The binder covers a largely helical face of the target, a bacterial DUF7660 domain-containing protein. This surface combines aromatic and aliphatic side chains with several acidic ones and an exposed asparagine. All structures and binding effects here are computed predictions, with no laboratory measurement behind them.

Target sequence: MSESKQDKSIFTRKDFVVFIQGMEKDFRTNHEDWENKDIPSFLDALGRWVEDMDGYYMNHGLEVPKELTWKVLCDIFDAAKIYE

Starting design, a 93-residue minibinder: MKKTPKQIKNELLSLIRKGIKADSDKKRRELLKEIAKVLEENKEHMKNSIGFRALTRKVEKYLKEPTITKEKMEKLERTFIRGIKLGDGPLLQ

Structure prediction before any mutation:
Amino acid sequence: MSESKQDKSIFTRKDFVVFIQGMEKDFRTNHEDWENKDIPSFLDALGRWVEDMDGYYMNHGLEVPKELTWKVLCDIFDAAKIYE
Amino acid sequence: MKKTPKQIKNELLSLIRKGIKADSDKKRRELLKEIAKVLEENKEHMKNSIGFRALTRKVEKYLKEPTITKEKMEKLERTFIRGIKLGDGPLLQ
Repeated sequence: MSESKQDKSIFTRKDFVVFIQGMEKDFRTNHEDWENKDIPSFLDALGRWVEDMDGYYMNHGLEVPKELTWKVLCDIFDAAKIYE
Repeated sequence: MKKTPKQIKNELLSLIRKGIKADSDKKRRELLKEIAKVLEENKEHMKNSIGFRALTRKVEKYLKEPTITKEKMEKLERTFIRGIKLGDGPLLQ
């Protein structure tokens, strides 16, 4: 609890909601930065990223996630914006 | 001996860039087939490369299409470079 507030890497359900609201705004205001501009292309990218993402963690010296956390979910959505 | 990830990436970029400069669809298709061969030959060694996986998917898609335009080759380059930056990281060098 207190160590969670000192470690900014801890992600909560509320942090995920805020992140998604930010993504919605980002899509409207920075549309040209998005590679995947429709639901089918975004879902395709999301699935492809989840299939490939272990490599991302390994390539950066990070532990491959063993469970879905709110932080991992944010990272998946963030990658789906631009992954092809 | 065995090519490094950097050497494989440079070989692929070189082939893509030749396709960007090529003067015909036929030449670009020949280069795309050559790129596909390099991808297949190195797929196990590069299996964790995000850029490599993204390039593989797009090359396979384009090979099924009737024309291989310069713009498609330019898209391959952007896809590969972007995928490398997004996910390959410093340990895959």

The binder makes contact through helices 3 and 4 and nearby loops. Every substitution is in the binder, and each variant is built on and compared with the running best, initially the starting design.

## Variant 1: R53E and L91A

Binder R53, in helix 3, forms a salt bridge with target D52. L91, in the tail loop, rests on target N59 and shares a backbone hydrogen bond with it. What the pair produces is weaker predicted binding, so it is dropped.

Neither new residue keeps a steady contact, although binder R57 picks up D52. Glutamate probably repels that aspartate and alanine offers little packing, but their effects can't be separated.

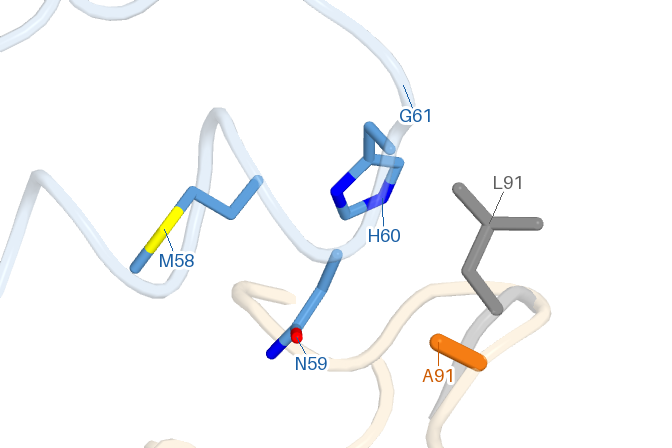
L91A beside target M58, N59, H60 and G61, with the old side chain gray, the new one orange and target residues blue, as in all close-ups. Dashes in these pictures mark polar contacts in a single prediction; the discussion ignores those that don't recur across predictions.

## Variant 2: L86F and D88N

In helix 4, binder L86 nestles against target W49, I82 and Y83, while the D88 backbone hydrogen-bonds to target N59. Predicted binding is greatly diminished by these substitutions.

No reliable binding arrangement emerges. Phenylalanine may be too bulky for the leucine's site, though D88N could also contribute.

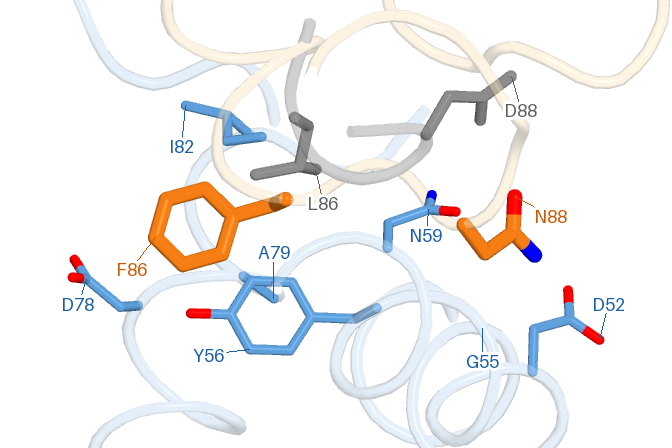
L86F and D88N with target residues including Y56, N59, A79 and I82.

## Variant 3: I50R

Binder I50, early in helix 3, lies against target W49, D52, Y56 and Y83. Here's my read on I50R: probably a large loss in predicted affinity.

The model cannot place this binder with confidence. A long, charged side chain likely fits poorly among three aromatic rings, even with an aspartate nearby.

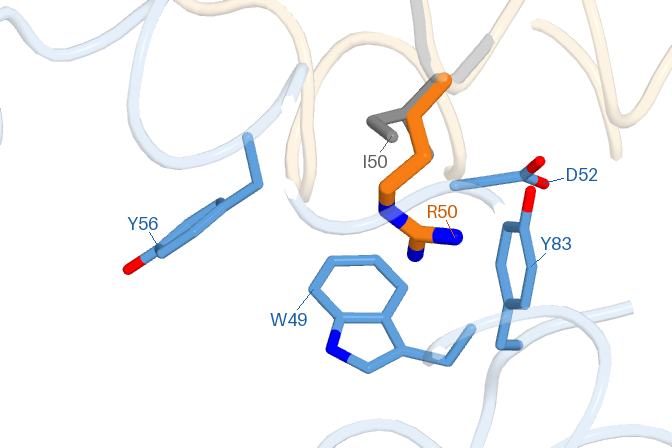
I50R laid onto the earlier design's pose, with target W49, D52, Y56 and Y83.

## Variant 4: R57Q and D88G

Binder R57, in helix 3, pairs with target D44, leans on the like-charged R48 and hydrogen-bonds to the E84 backbone. Binder D88 bonds through its backbone to target N59. The result is much weaker predicted binding.

Again the placement is uncertain. Glutamine cannot form a salt bridge and glycine may loosen the end of helix 4, so either could be responsible.

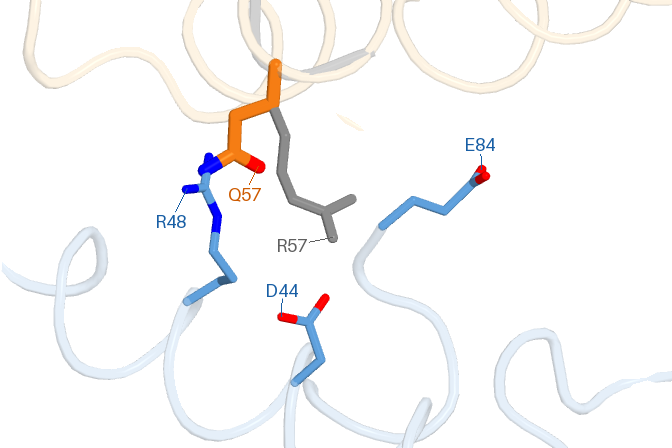
R57Q laid onto the earlier design's pose, with target D44, R48 and E84.

## Variant 5: K58Q and G89R

Binder K58, in helix 3, forms a salt bridge with target E84, and G89, in the tail, just grazes target N59 and H60. Modelled binding is essentially unaffected by the pair, and the starting design remains the running best.

The binder shifts position. Q58 has no lasting contact, while R89 gains a salt bridge with target D78 and a backbone hydrogen bond to Y56. Gains and losses may cancel, so this doesn't show that K58 is dispensable.

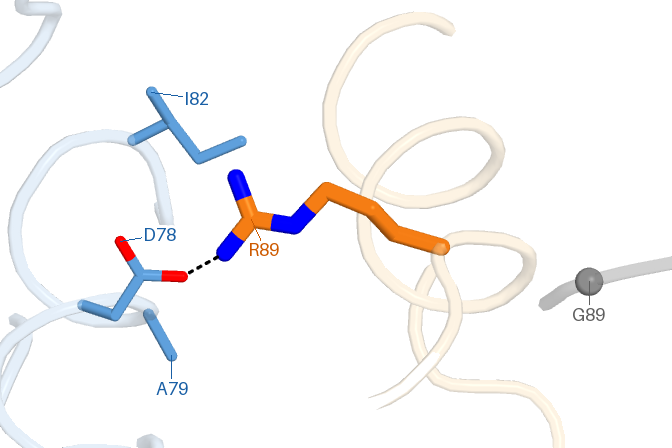
G89R with the old binder laid onto the new pose, beside target D78, A79 and I82.

## Variant 6: I50P

Binder I50 touches target W49, D52, Y56 and Y83. My read on I50P is a gain in predicted affinity, and it becomes the running best.

Proline keeps the packing on W49 and Y83 and adds a backbone hydrogen bond to Y83. Binder R57 also gains a hydrogen bond to Y83 and a salt bridge with D52. Proline is often tolerated in a helix's first turn, and its compact nonpolar ring plausibly lets this helix settle more favorably against the target.

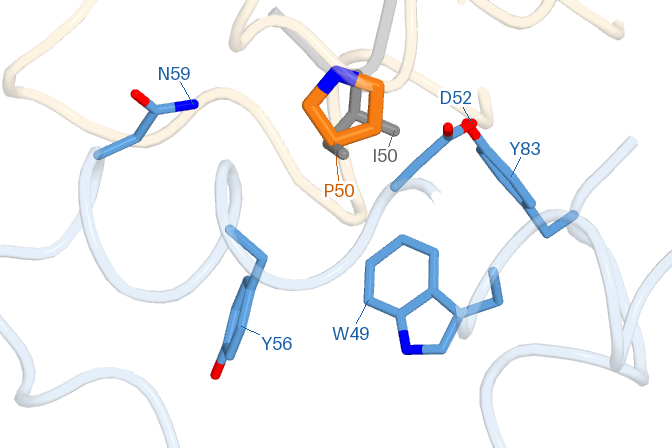
I50P with target W49, D52, Y56, N59 and Y83.

## Variant 7: N48S and L91I

Binder N48, in the loop before helix 3, touches target M58, and L91 rests on target N59. Both make backbone hydrogen bonds to N59. Together the substitutions yield weaker predicted binding.

S48 loses M58 but adds another hydrogen bond to N59, and I91 keeps the leucine's contacts. Lost packing may matter, but the contacts don't identify a clear cause.

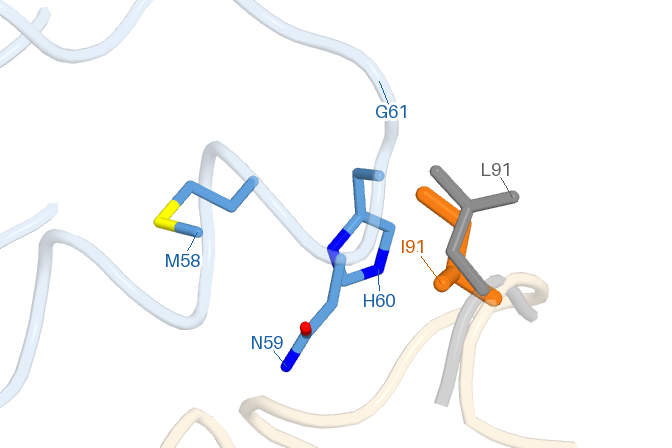
L91I with target M58, N59, H60 and G61.

## Variant 8: S24D and P50I

Binder S24 sits in a loop with no regular target contact, while P50 packs against target W49 and Y83 and hydrogen-bonds to the latter. Predicted binding is diminished by this combination.

D24 also stays clear of the target. Isoleucine recovers its old contacts, but the hydrogen bonds from binder positions 50 and 57 to Y83 disappear. This mirrors variant 6, making the reversion the likelier cause.

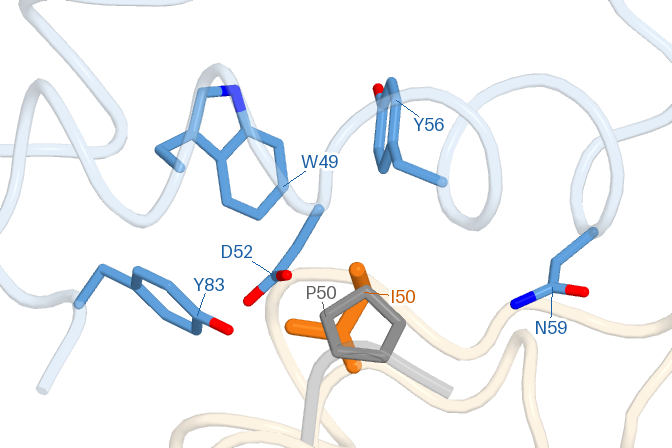
P50I with target W49, D52, Y56, N59 and Y83.

## Variant 9: A54K

Binder A54, in helix 3, sits against target Y83. For A54K, I read a large loss in computed affinity.

No dependable complex is predicted. The alanine's methyl group probably fills a tight space beside the tyrosine, leaving no room for lysine.

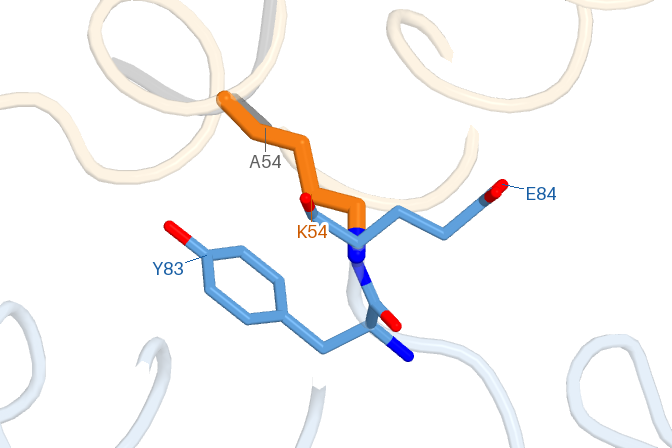
A54K laid onto the earlier design's pose, with target Y83 and E84.

## Variant 10: N48Y

Binder N48 contacts target M58 and bonds through its backbone to N59. What N48Y produces is practically unaltered predicted binding, and it isn't carried forward.

Tyrosine retains both interactions and also reaches target G55. The position seems to have room for a ring, and its backbone bond doesn't need asparagine.

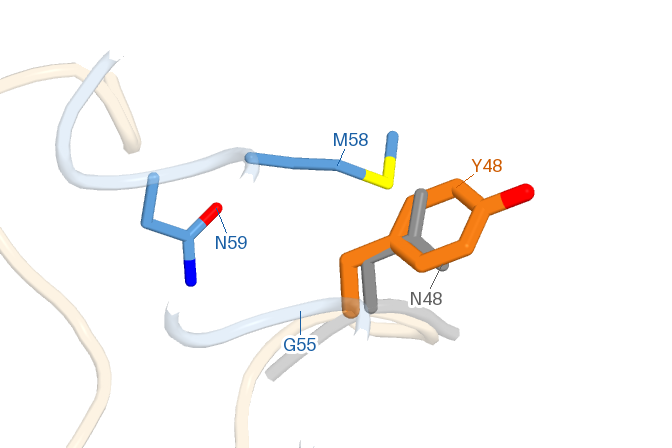
N48Y with target G55, M58 and N59.

## Variant 11: L86F and L92V

In the running best, binder L86 fits among target W49, A79, I82 and Y83, and tail residue L92 touches target N59. Modelled binding is sharply reduced by the pair.

F86 keeps only I82, V92 has no stable contact, and binder G87 loses its backbone bond to N59. Both variants containing L86F fare badly, suggesting that the ring doesn't fit, although it is never tested alone.

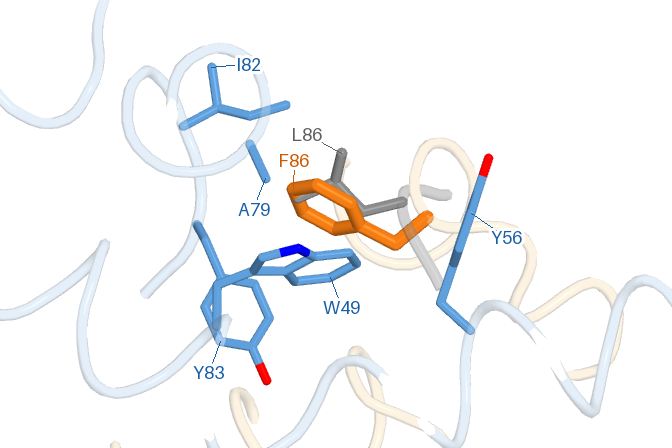
L86F with target W49, Y56, A79, I82 and Y83.

## Variant 12: R57K

Binder R57 now forms a salt bridge with target D52, hydrogen-bonds to Y83 and lies against R48. My read on R57K is a probable loss in predicted affinity.

Lysine keeps only the R48 packing. Positive charge alone appears insufficient, since arginine's longer reach and broad guanidinium group can serve two partners at once.

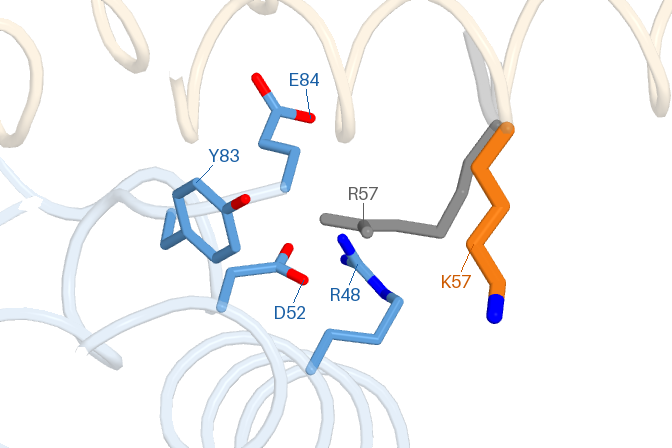
R57K with target R48, D52, Y83 and E84.

## Variant 13: R57M and L91H

Binder R57 links target D52 and Y83, while L91 packs and hydrogen-bonds at target N59. These substitutions give far weaker predicted binding.

The model finds no trustworthy placement. Methionine cannot reproduce arginine's polar bonds, consistent with the other position 57 variants, but the histidine's share is unknown.

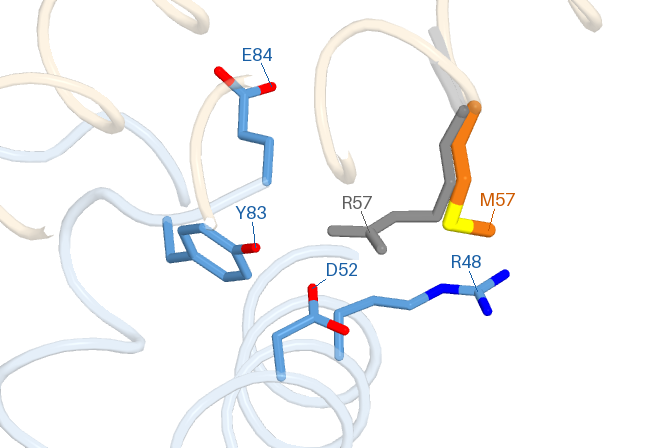
R57M laid onto the earlier design's pose, with target R48, D52, Y83 and E84.

## Variant 14: N48W and G87N

Binder N48 touches target M58, and both it and G87, near the end of helix 4, make backbone bonds to target N59. Predicted binding falls steeply with this pair.

W48 makes the same contacts as the tolerated tyrosine. N87 bonds to N59 through its side chain and to H60 through its backbone, and binder L92 loses N59. I suspect that adding a side chain at 87 disturbs the local fit, though tryptophan's extra bulk isn't ruled out.

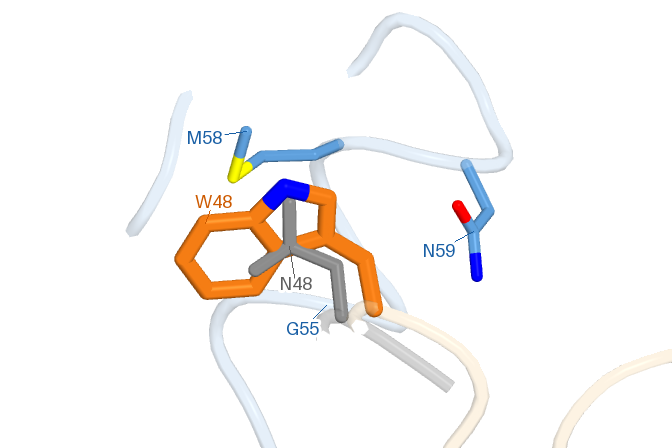
N48W with target G55, M58 and N59.

## Variant 15: G89P

Binder G89 only brushes target N59 and H60. I read G89P as a loss in modelled affinity.

Proline packs against N59, while binder L92 no longer does. The rigid ring may restrict how the tail lies, although the contacts alone don't settle this.

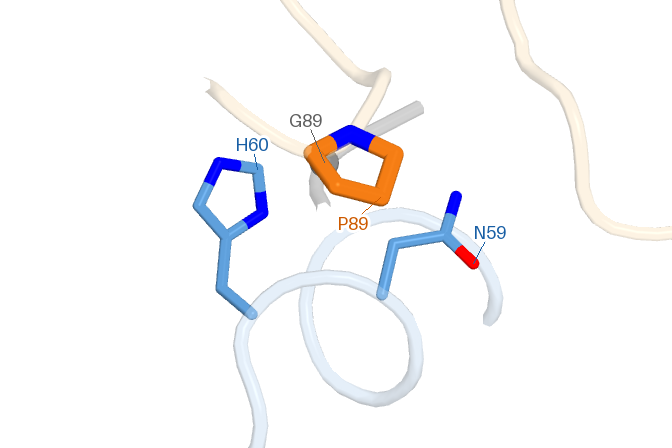
G89P with target N59 and H60.

## Variant 16: R82Y

Binder R82, in helix 4, forms a salt bridge with target E35 and packs against target I82. The outcome of R82Y is about the same predicted binding, so arginine stays.

Tyrosine lies against both target residues. Its packing may compensate for the missing salt bridge.

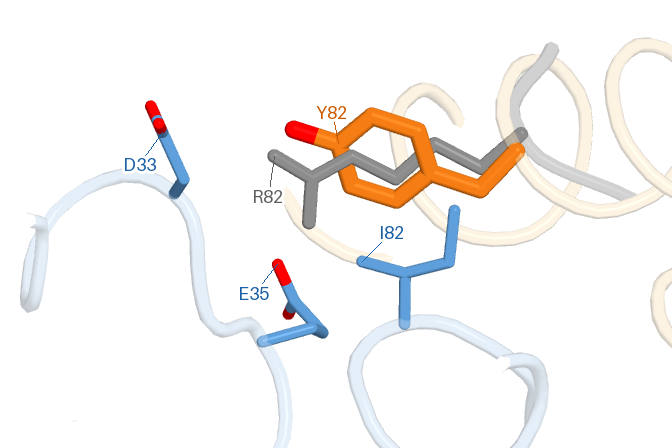
R82Y with target D33, E35 and I82.

## Variant 17: K26E and P90D

Binder K26, in helix 2, has no consistent target contact, and P90, in the tail, rests on target H60. Predicted binding is enhanced by the pair, and both substitutions join I50P in the running best.

E26 remains off the interface and D90 only skims N59. Binder P50 gains target G55, binder R82 bonds to the target D33 backbone, and binder L92 loses N59. The new side chains don't explain the gain directly. A more flexible tail might help, but neither substitution can be credited alone.

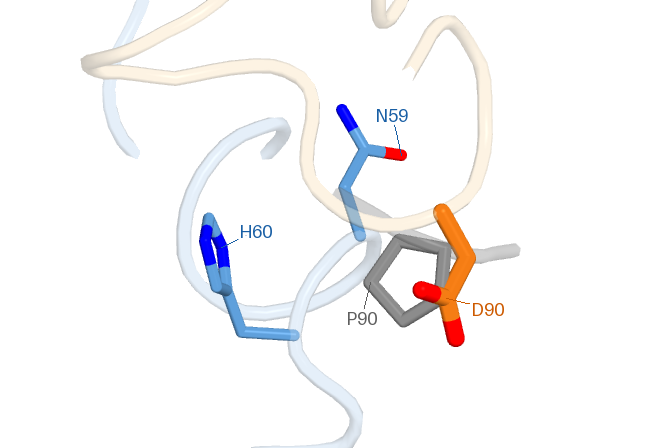
P90D with target N59 and H60.

## Variant 18: G87S and D88Q

Binder G87 makes its backbone bond to target N59, while D88 now has only glancing contact with N59 and H60. My read is a large loss in predicted affinity, so the pair is dropped.

Both new residues bond through their backbones to H60. Binder L91 loses N59, and binder K75 loses its salt bridge with target E35. As in variant 14, replacing G87 may disrupt the fit around N59, though D88Q could contribute.

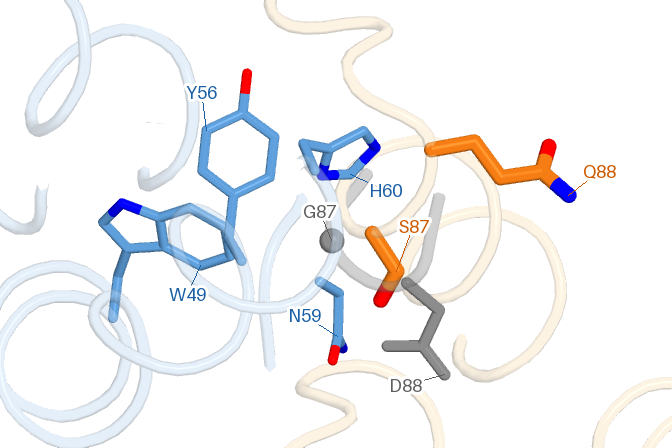
G87S and D88Q with target W49, Y56, N59 and H60.

## The final design

The overall best is variant 17, carrying K26E, I50P and P90D. Its predicted binding is far better than the starting design's, and its interface is modelled with confidence.

Final sequence: MKKTPKQIKNELLSLIRKGIKADSDEKRRELLKEIAKVLEENKEHMKNSPGFRALTRKVEKYLKEPTITKEKMEKLERTFIRGIKLGDGDLLQ

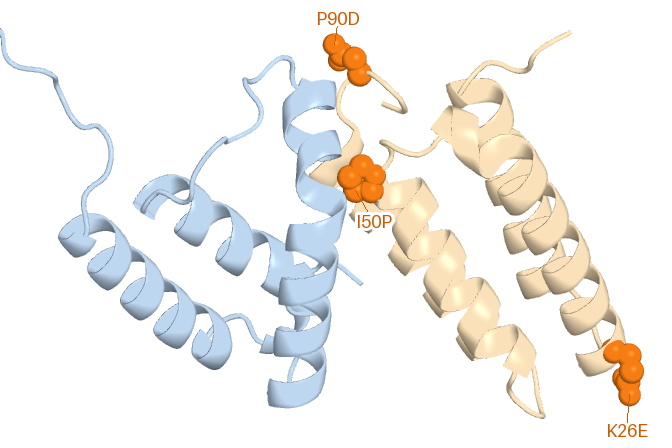
The whole final complex, with the target pale blue, the binder pale orange and side chains that differ from the start as orange spheres.

The predictions favor compact nonpolar side chains against target W49 and Y83: proline at binder position 50, alanine at 54 and leucine at 86. Long, charged residues at 50 or 54 are strongly disfavored, and phenylalanine at 86 looks risky.

Around that core, they favor positive side chains facing the target's acids. Binder R57 has the clearest support, linking target D52 and Y83 in a way lysine doesn't. Binder R53 also pairs with D52, while K58, K75, R78 and R82 serve target E35 and E84, though these are less well tested. Tyrosine is tolerated at binder positions 48 and 82 without a predicted benefit.

At target N59, the predictions favor keeping the backbone bonds from binder positions 48 and 87 and the packing from L91. That argues for retaining G87 and avoiding proline at 89. Changes to D88 or L91 also call for caution, since every variant altering them is predicted to bind more weakly, though always alongside another substitution.